Q: The target is the nitrogen fixation protein NifQ from Rhodospirillales, possibly just one domain of it.

Target sequence: MPPPYGPDLSPCGADSLDTYLFGRILALAATAPARPLTAATGLTRAALERLLRRHLPDRLALLDAVPPDAGTGEDAPEEPDLRQLLLEHGATGAEEEVWLAAIVARRSLEPNHLWQDLGLASRADLNALFRRHFPALVRRNAGDMKWKKFFYRELCRREGMLICKSPNCEVCTDVHACFGQEDGPALLTGLWR

Starting minibinder: MSEEYRREMEELAEIAAEKFGEPYYEAALEMGERVARKYPEGIAAELVKASFMRMMDAIEYGL

The predicted pose of the binder on its target:
């Protein structure tokens, strides 16, 4: 059973998994004091409006703090490659995959586990996101490698990317640190679990 | 490409090779050249260092 939605998304089950995921993602991204939501997510204002109108129409006010001319900020060097990795493994070609590719790539630049940096409640939420939108990546990560490590390993394996195809991309100083469970506090506090 | 930038990238490449093996030496240099084609060298050095640190942290500590 998926985790319960926050009170503003109640009752559960009438909304989609996508509504839950985007709700948590945008709630955390909106807490960044130094960046507009466009820079925090890697999405243009127009894309955020489309996303909000489709999945979270009651949260359109999140755009009030986004200047009309706000950009998405500069890409990190690896960011276009991360977006491409995700898009190549999309389930259906849906617009949600394009939005999530940008979001996941941008939030992967943050210092915590990916589920934490996406505002999710657990790694299980993150796995549900990938099973729904990028199931081919779940199959490639059959060993249950931590997701940011997996992403950089996959970038390392692709020619013309940041890193060569080195066996040392498999290096792990602690098996529990690199595979399996990801403990730690959720970054989105309050009503979200 | 200035001598200072090349030296900085070679230092990163040496750290990467020592920590993760010889192929990372060339990977670090390639990233340095790729980023310097898009950005002034001061900005490029900062971006490459940050990207490399993110990669090393994710791989080594399992993020």
């Amino acid at each position: 059973m998926p985790p319960p939605y926050g009170p503003d998304l109640s009752p559960c089950g009438a909304d989609s998994l996508d509504t839950y995921l985007f709700g948590r993602i945008l709630a955390l991204a909106a807490t960044a004091p130094a960046r507009p939501l466009t820079a925090a997510t890697g999405l243009t204002r127009a894309a955020l409006e489309r996303l909000l109108r489709r999945h979270l129409p009651d949260r359109l006010a999140l755009l009030d703090a986004v200047p009309p001319d706000a950009g998405t900020g500069e890409d990190a060097p690896e960011e276009p490659d991360l977006r491409q990795l995700l898009l190549e493994h999309g389930a259906t070609g849906a617009e949600e995959e394009v939005w999530l590719a940008a979001i996941v790539a941008r939030r992967s630049l943050e210092p915590n586990h990916l589920w934490q940096d996406l505002g999710l409640a657990s790694r299980a939420d993150l796995n549900a996101l990938f099973r729904r939108h990028f199931p081919a990546l779940v199959r490639r990560n059959a060993g249950d490698m931590k997701w940011k490590k997996f992403f950089y390993r996959e970038l390392c394996r692709r020619e013309g990317m940041l890193i060569c195809k080195s066996p040392n991309c498999e290096v792990c100083t602690d098996v529990h640190a690199c595979f399996g469970q990801e403990d730690g506090p959720a970054l989105l506090t309050g009503l979200w679990r | 490409m200035s001598e200072e930038y090349r030296r900085e990238m070679e230092e990163l490449a040496e750290i990467a090779a020592e920590k993760f093996g010889e192929p990372y030496y060339e990977a670090a240099l390639e990233m340095g050249e790729r980023v310097a084609r898009k950005y002034p060298e001061g900005i490029a050095a900062e971006l490459v260092k940050a990207s490399f640190m993110r990669m090393m942290d994710a791989i080594e500590y399992g993020l």

A: All structures and binding effects discussed here are inferred by computation, not measured.

Q: What happens with valine in place of the binder's Arg54?

A: The calculation strongly disfavors it. Arg54, on the third helix, forms a salt bridge with the target's Glu78 and rests against its Leu109. Valine is short and uncharged, and the variant has no reliable placement on the target.

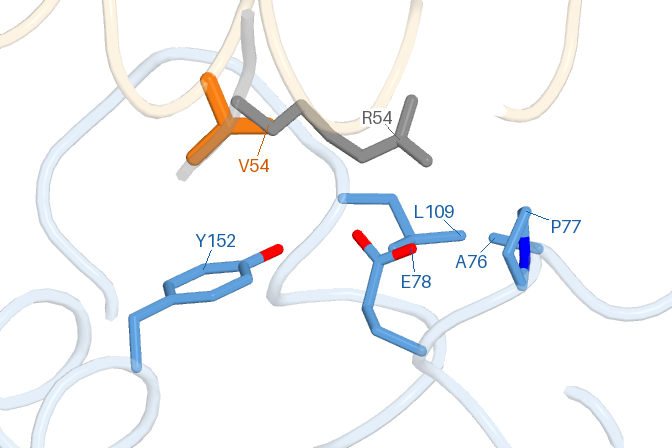
Valine (orange) in place of Arg54 (gray), overlaid on the template's pose near target residues Glu78 and Leu109 (blue). Only one of the repeated predictions is pictured each time, with dashes for its possible hydrogen bonds; a bond that most other predictions lack is treated as absent in the text.

Q: And glycine in place of Arg34, on the binder's second helix?

A: The score is essentially unchanged. Arg34 only grazes the target's Asp81 and Gly160 to Leu162, and glycine makes no lasting contact. The binder shifts, and its Tyr24 and Met55 lose some packing, but this arginine seems dispensable. The starting design remains the template, the best so far.

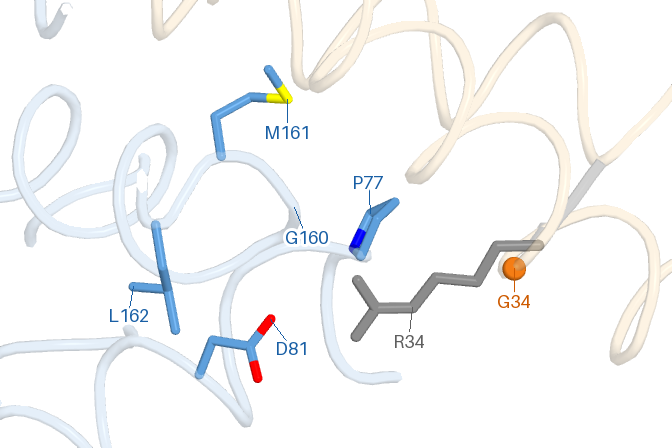
Glycine in place of Arg34, with target residues Asp81, Met161 and Leu162.

Q: How about asparagine in place of Leu63, the binder's last residue?

A: That is a predicted loss. Leucine lies against the target's Lys148 and makes a backbone hydrogen bond to its His113. The smaller, polar asparagine merely brushes this patch, keeping neither interaction.

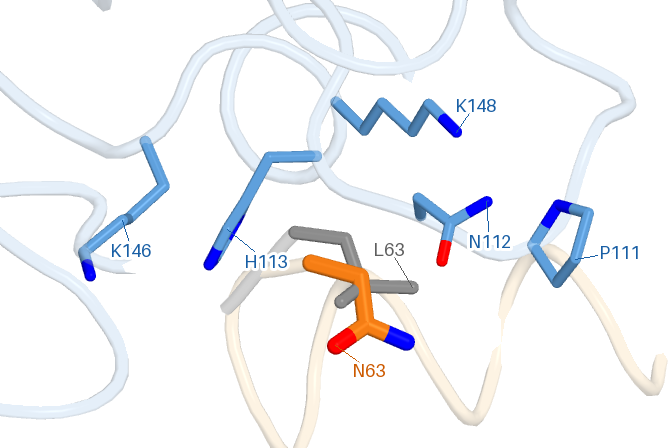
Asparagine in place of Leu63, with target residues His113 and Lys148.

Q: What does lysine in place of the binder's Arg54 do?

A: The modelled interaction gets much weaker, and no dependable pose emerges. Lysine keeps the positive charge, so pairing with the target's Glu78 probably also depends on arginine's reach and its broad, hydrogen-bonding tip.

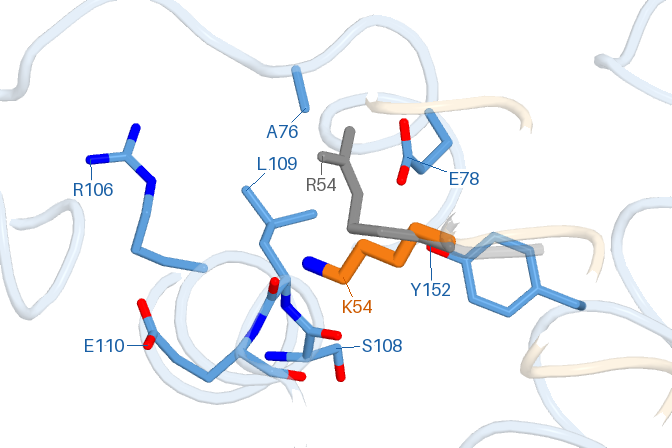
Lysine in place of Arg54, overlaid on the template's pose near target residues Glu78 and Leu109.

Q: And methionine in place of the binder's Pro23?

A: It is far inferior by the score. Pro23, early in the second helix, sits against the target's Ser166, whereas the variant's position is uncertain. Proline's compact, rigid ring may help shape that end of the helix.

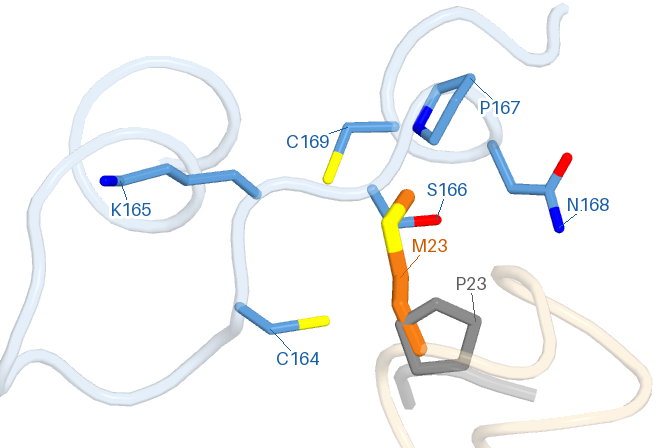
Methionine in place of Pro23, overlaid on the template's pose near target residue Ser166.

Q: What if the binder has methionine in place of Arg54 and valine in place of Ile59?

A: The pair brings a large predicted loss, with no trustworthy pose. Methionine cannot form the salt bridge to the target's Glu78, while valine shortens a side chain that touches its Cys169. Losing arginine could suffice, given the earlier steps, but the two effects aren't separated.

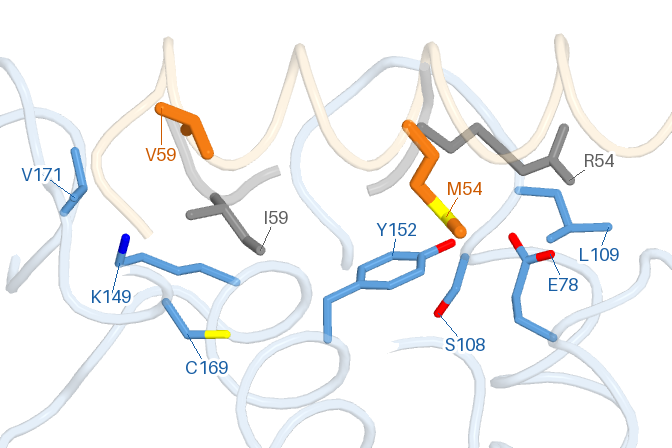
Methionine in place of Arg54 and valine in place of Ile59, overlaid on the template's pose near target residues Glu78 and Cys169.

Q: How does glutamate in place of the binder's Leu63 fare?

A: The modelled interaction weakens. Glutamate hardly reaches the target's Lys148, despite their opposite charges, and the bond to its His113 goes. The binder also moves, taking its Tyr24 off the target's Ser166. Nonpolar packing along the lysine's stem seems more useful than a charge here.

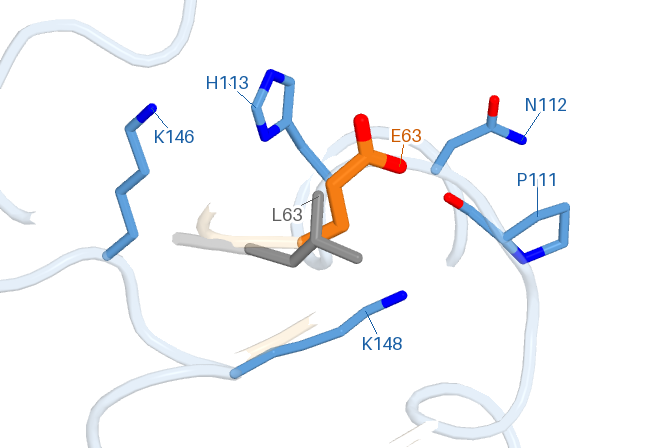
Glutamate in place of Leu63, with target residues His113 and Lys148.

Q: And tyrosine in place of the binder's Ile59?

A: It is predicted to be harmless, though no gain, so the template stays. Isoleucine touches the target's Cys169 and makes a backbone hydrogen bond to its Lys149; tyrosine leans on Lys149 instead. The binder's Tyr24 and Met55 lose some packing, and its Glu30 nears the target's like-charged Glu159. The ring's new contact may offset these costs.

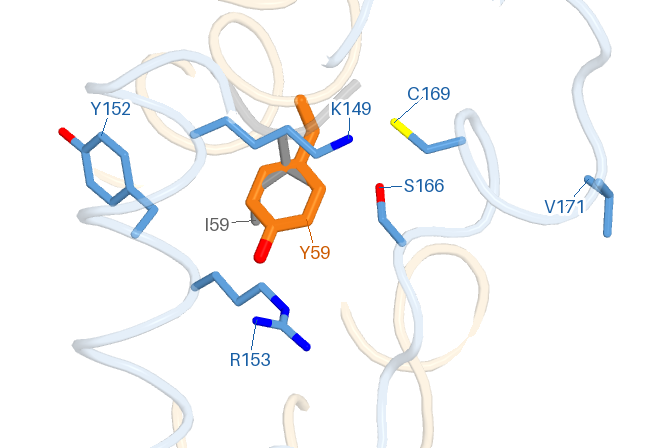
Tyrosine in place of Ile59, with target residues Lys149 and Cys169.

Q: What about glutamate in place of Ala58, on the binder's third helix?

A: This is predicted to be very harmful. Alanine nestles against the target's Lys148 and Tyr152, while the variant finds no convincing pose. Burying a charge in that close contact is probably costly.

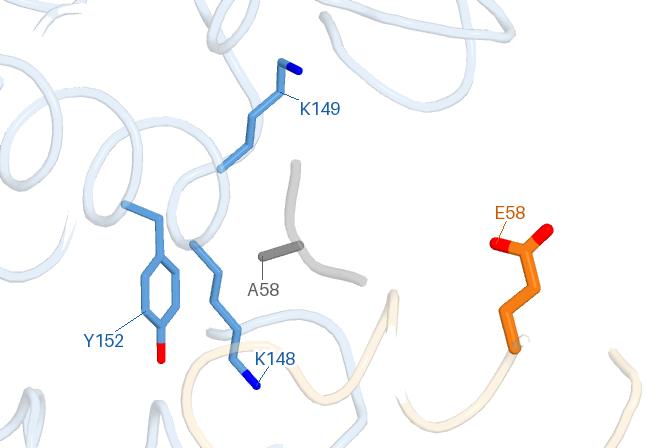
Glutamate in place of Ala58, overlaid on the template's pose near target residues Lys148 and Tyr152.

Q: What comes of methionine in place of the binder's Arg34?

A: A large predicted gain, making this the new template. Where arginine only skimmed the surface, methionine packs against the target's Met161. The binder shifts: its Lys38 gains a salt bridge with the target's Asp81, and its Ile43 replaces Val35 against the target's Pro77, while its Tyr39 loses a hydrogen bond to the target's Glu74. Since glycine brought no gain, the benefit likely comes from the nonpolar contact and new pose rather than simply removing arginine.

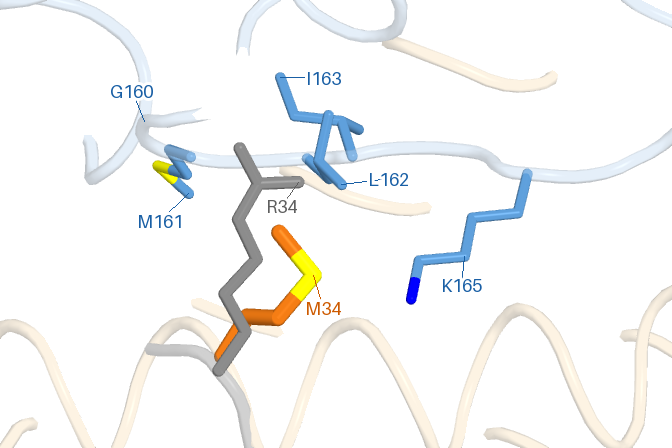
Methionine in place of Arg34, with the old binder overlaid on the new pose near target residues Met161 and Leu162.

Q: On that template, what does tyrosine in place of Gly62 do?

A: The modelled interaction becomes far weaker, with no reliable pose. This glycine in the binder's tail lies lightly against the target's His113, Lys146, Ala177 and Cys178. A ring may not fit, or the tail may need glycine's flexibility.

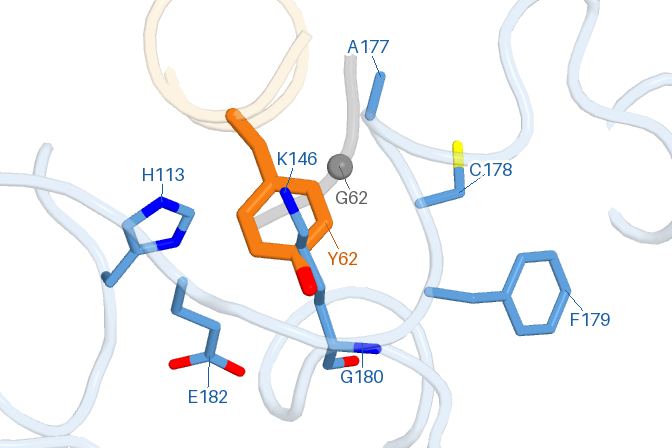
Tyrosine in place of Gly62, overlaid on the template's pose near target residues His113, Lys146 and Ala177.

Q: And leucine in place of the binder's Arg54?

A: It is heavily disfavored by the calculation, and the binder's placement becomes uncertain. Leucine might suit the target's Leu109, but offers no charge for its Glu78. This template, too, appears to depend on the arginine.

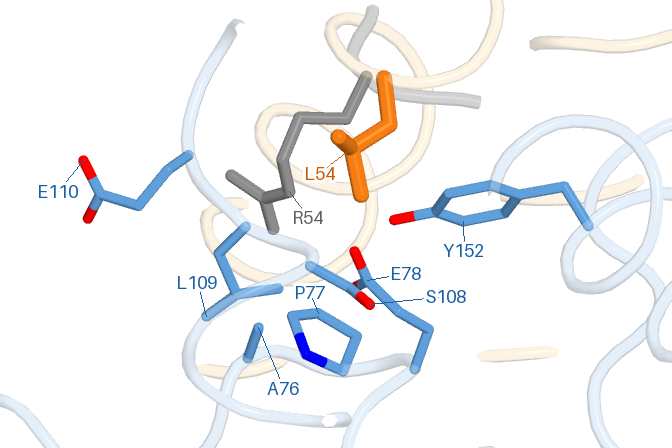
Leucine in place of Arg54, overlaid on the template's pose near target residues Glu78 and Leu109.

Q: How about threonine in place of Tyr24, on the binder's second helix?

A: The predicted loss is large. Tyrosine both packs against the target's Ser166 and hydrogen-bonds to it, while the variant has no dependable pose. Threonine keeps a hydroxyl but probably lacks the reach and surface to substitute.

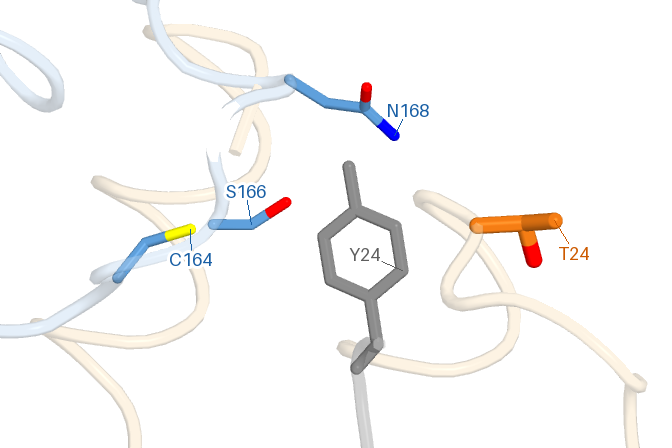
Threonine in place of Tyr24, overlaid on the template's pose near target residue Ser166.

Q: What if the binder has tryptophan in place of Ala58 and glutamine in place of Leu63?

A: Together they are inferior by the score. Tryptophan keeps alanine's contacts, reaches the target's Asn112 and adds a backbone hydrogen bond to its Lys149. Glutamine trades packing on the target's Lys148 for Ala177 and makes backbone hydrogen bonds to its His113 and Lys146. The binder's second helix gains packing too, so the contacts don't explain the loss, and neither replacement can be singled out.

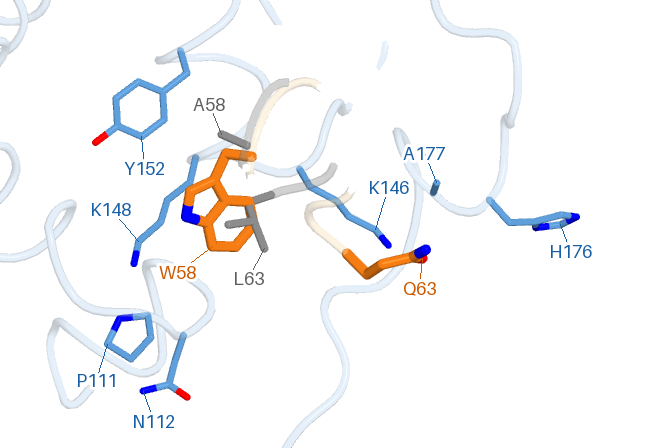
Tryptophan in place of Ala58 and glutamine in place of Leu63, with the old binder overlaid on the new pose near target residues Asn112, Lys148 and Ala177.

Q: And serine in place of the binder's Glu60?

A: The calculation is about indifferent, and the template keeps glutamate. Both residues only brush the target's Asn168, so little seems at stake at this end of the third helix.

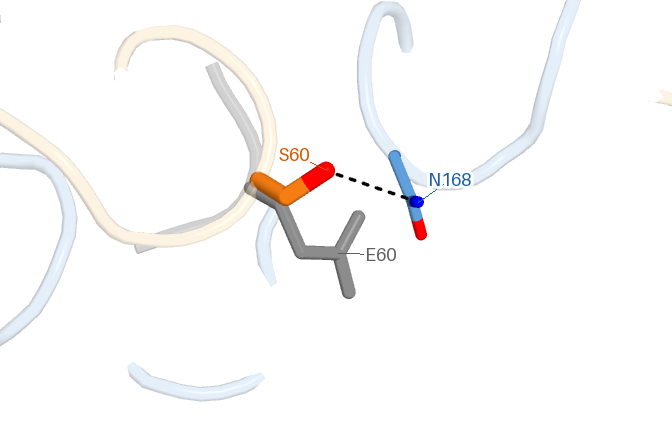
Serine in place of Glu60, with target residue Asn168.

Q: What happens with methionine in place of the binder's Lys38?

A: It is predicted to do great harm, leaving no credible pose. Methionine is similar in length but uncharged, which suggests that the second helix's salt bridge to the target's Asp81 matters.

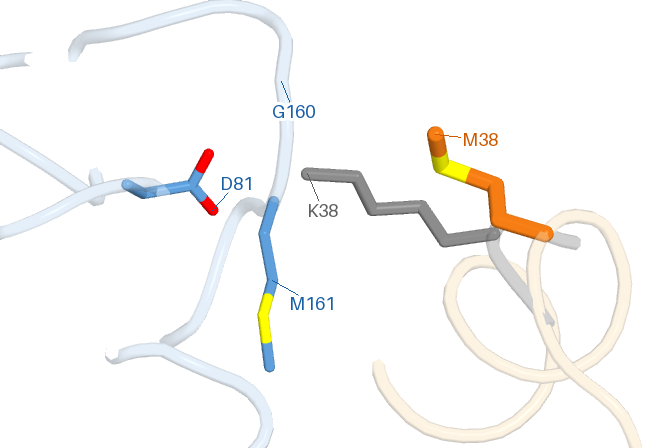
Methionine in place of Lys38, overlaid on the template's pose near target residue Asp81.

Q: And tyrosine in place of Met31 with lysine in place of Leu47, both on the binder?

A: The pair is favored by the calculation and joins the template. Tyrosine packs on the target's Met161, as methionine did. On the third helix, lysine keeps leucine's contact with the target's Pro77, adding a salt bridge to its Glu74 and a hydrogen bond to its Asp75 backbone. A positive charge plausibly suits this acidic loop, but neither replacement is tested alone.

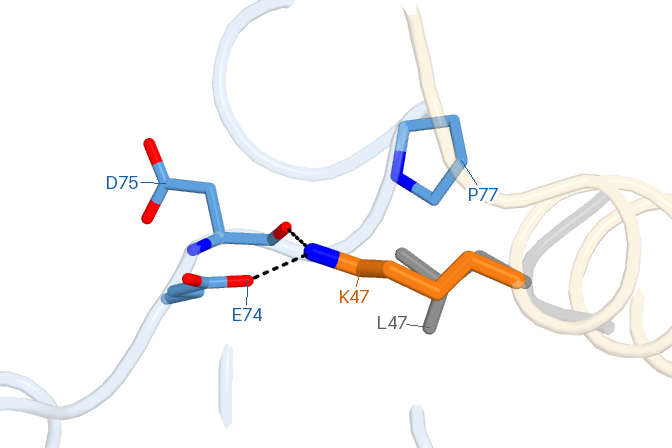
Lysine in place of Leu47, with target residues Glu74, Asp75 and Pro77.

Q: Which design is best overall?

A: That last template, carrying Tyr31, Met34 and Lys47. It is far superior to the start by the score, and its interface is predicted with confidence.

Final sequence: MSEEYRREMEELAEIAAEKFGEPYYEAALEYGEMVARKYPEGIAAEKVKASFMRMMDAIEYGL

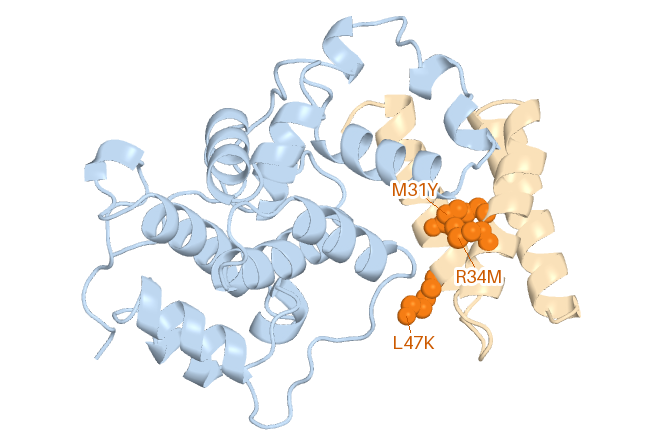
The final complex, with the target pale blue, the binder pale orange and side chains that differ from the start as orange spheres.

Q: What does this target want from a binder?

A: The predictions favor positive side chains facing its acidic stretch: Arg54 for the target's Glu78, Lys38 for its Asp81 and, less certainly, Lys47 for its Glu74. They favor nonpolar packing on the target's Met161, notably from Met34, with Tyr31 alongside. The binder's Pro23 and Tyr24 are worth keeping near the target's Ser166, as are Ala58 and Leu63 against its Lys148.

The calculations disfavor every replacement tried for the binder's Arg54, even lysine, as well as an uncharged position 38, glutamate at 58, a bulky ring at 62 and polar residues at 63. Positions 59 and 60 look more tolerant, and extra contacts alone don't guarantee stronger predicted binding.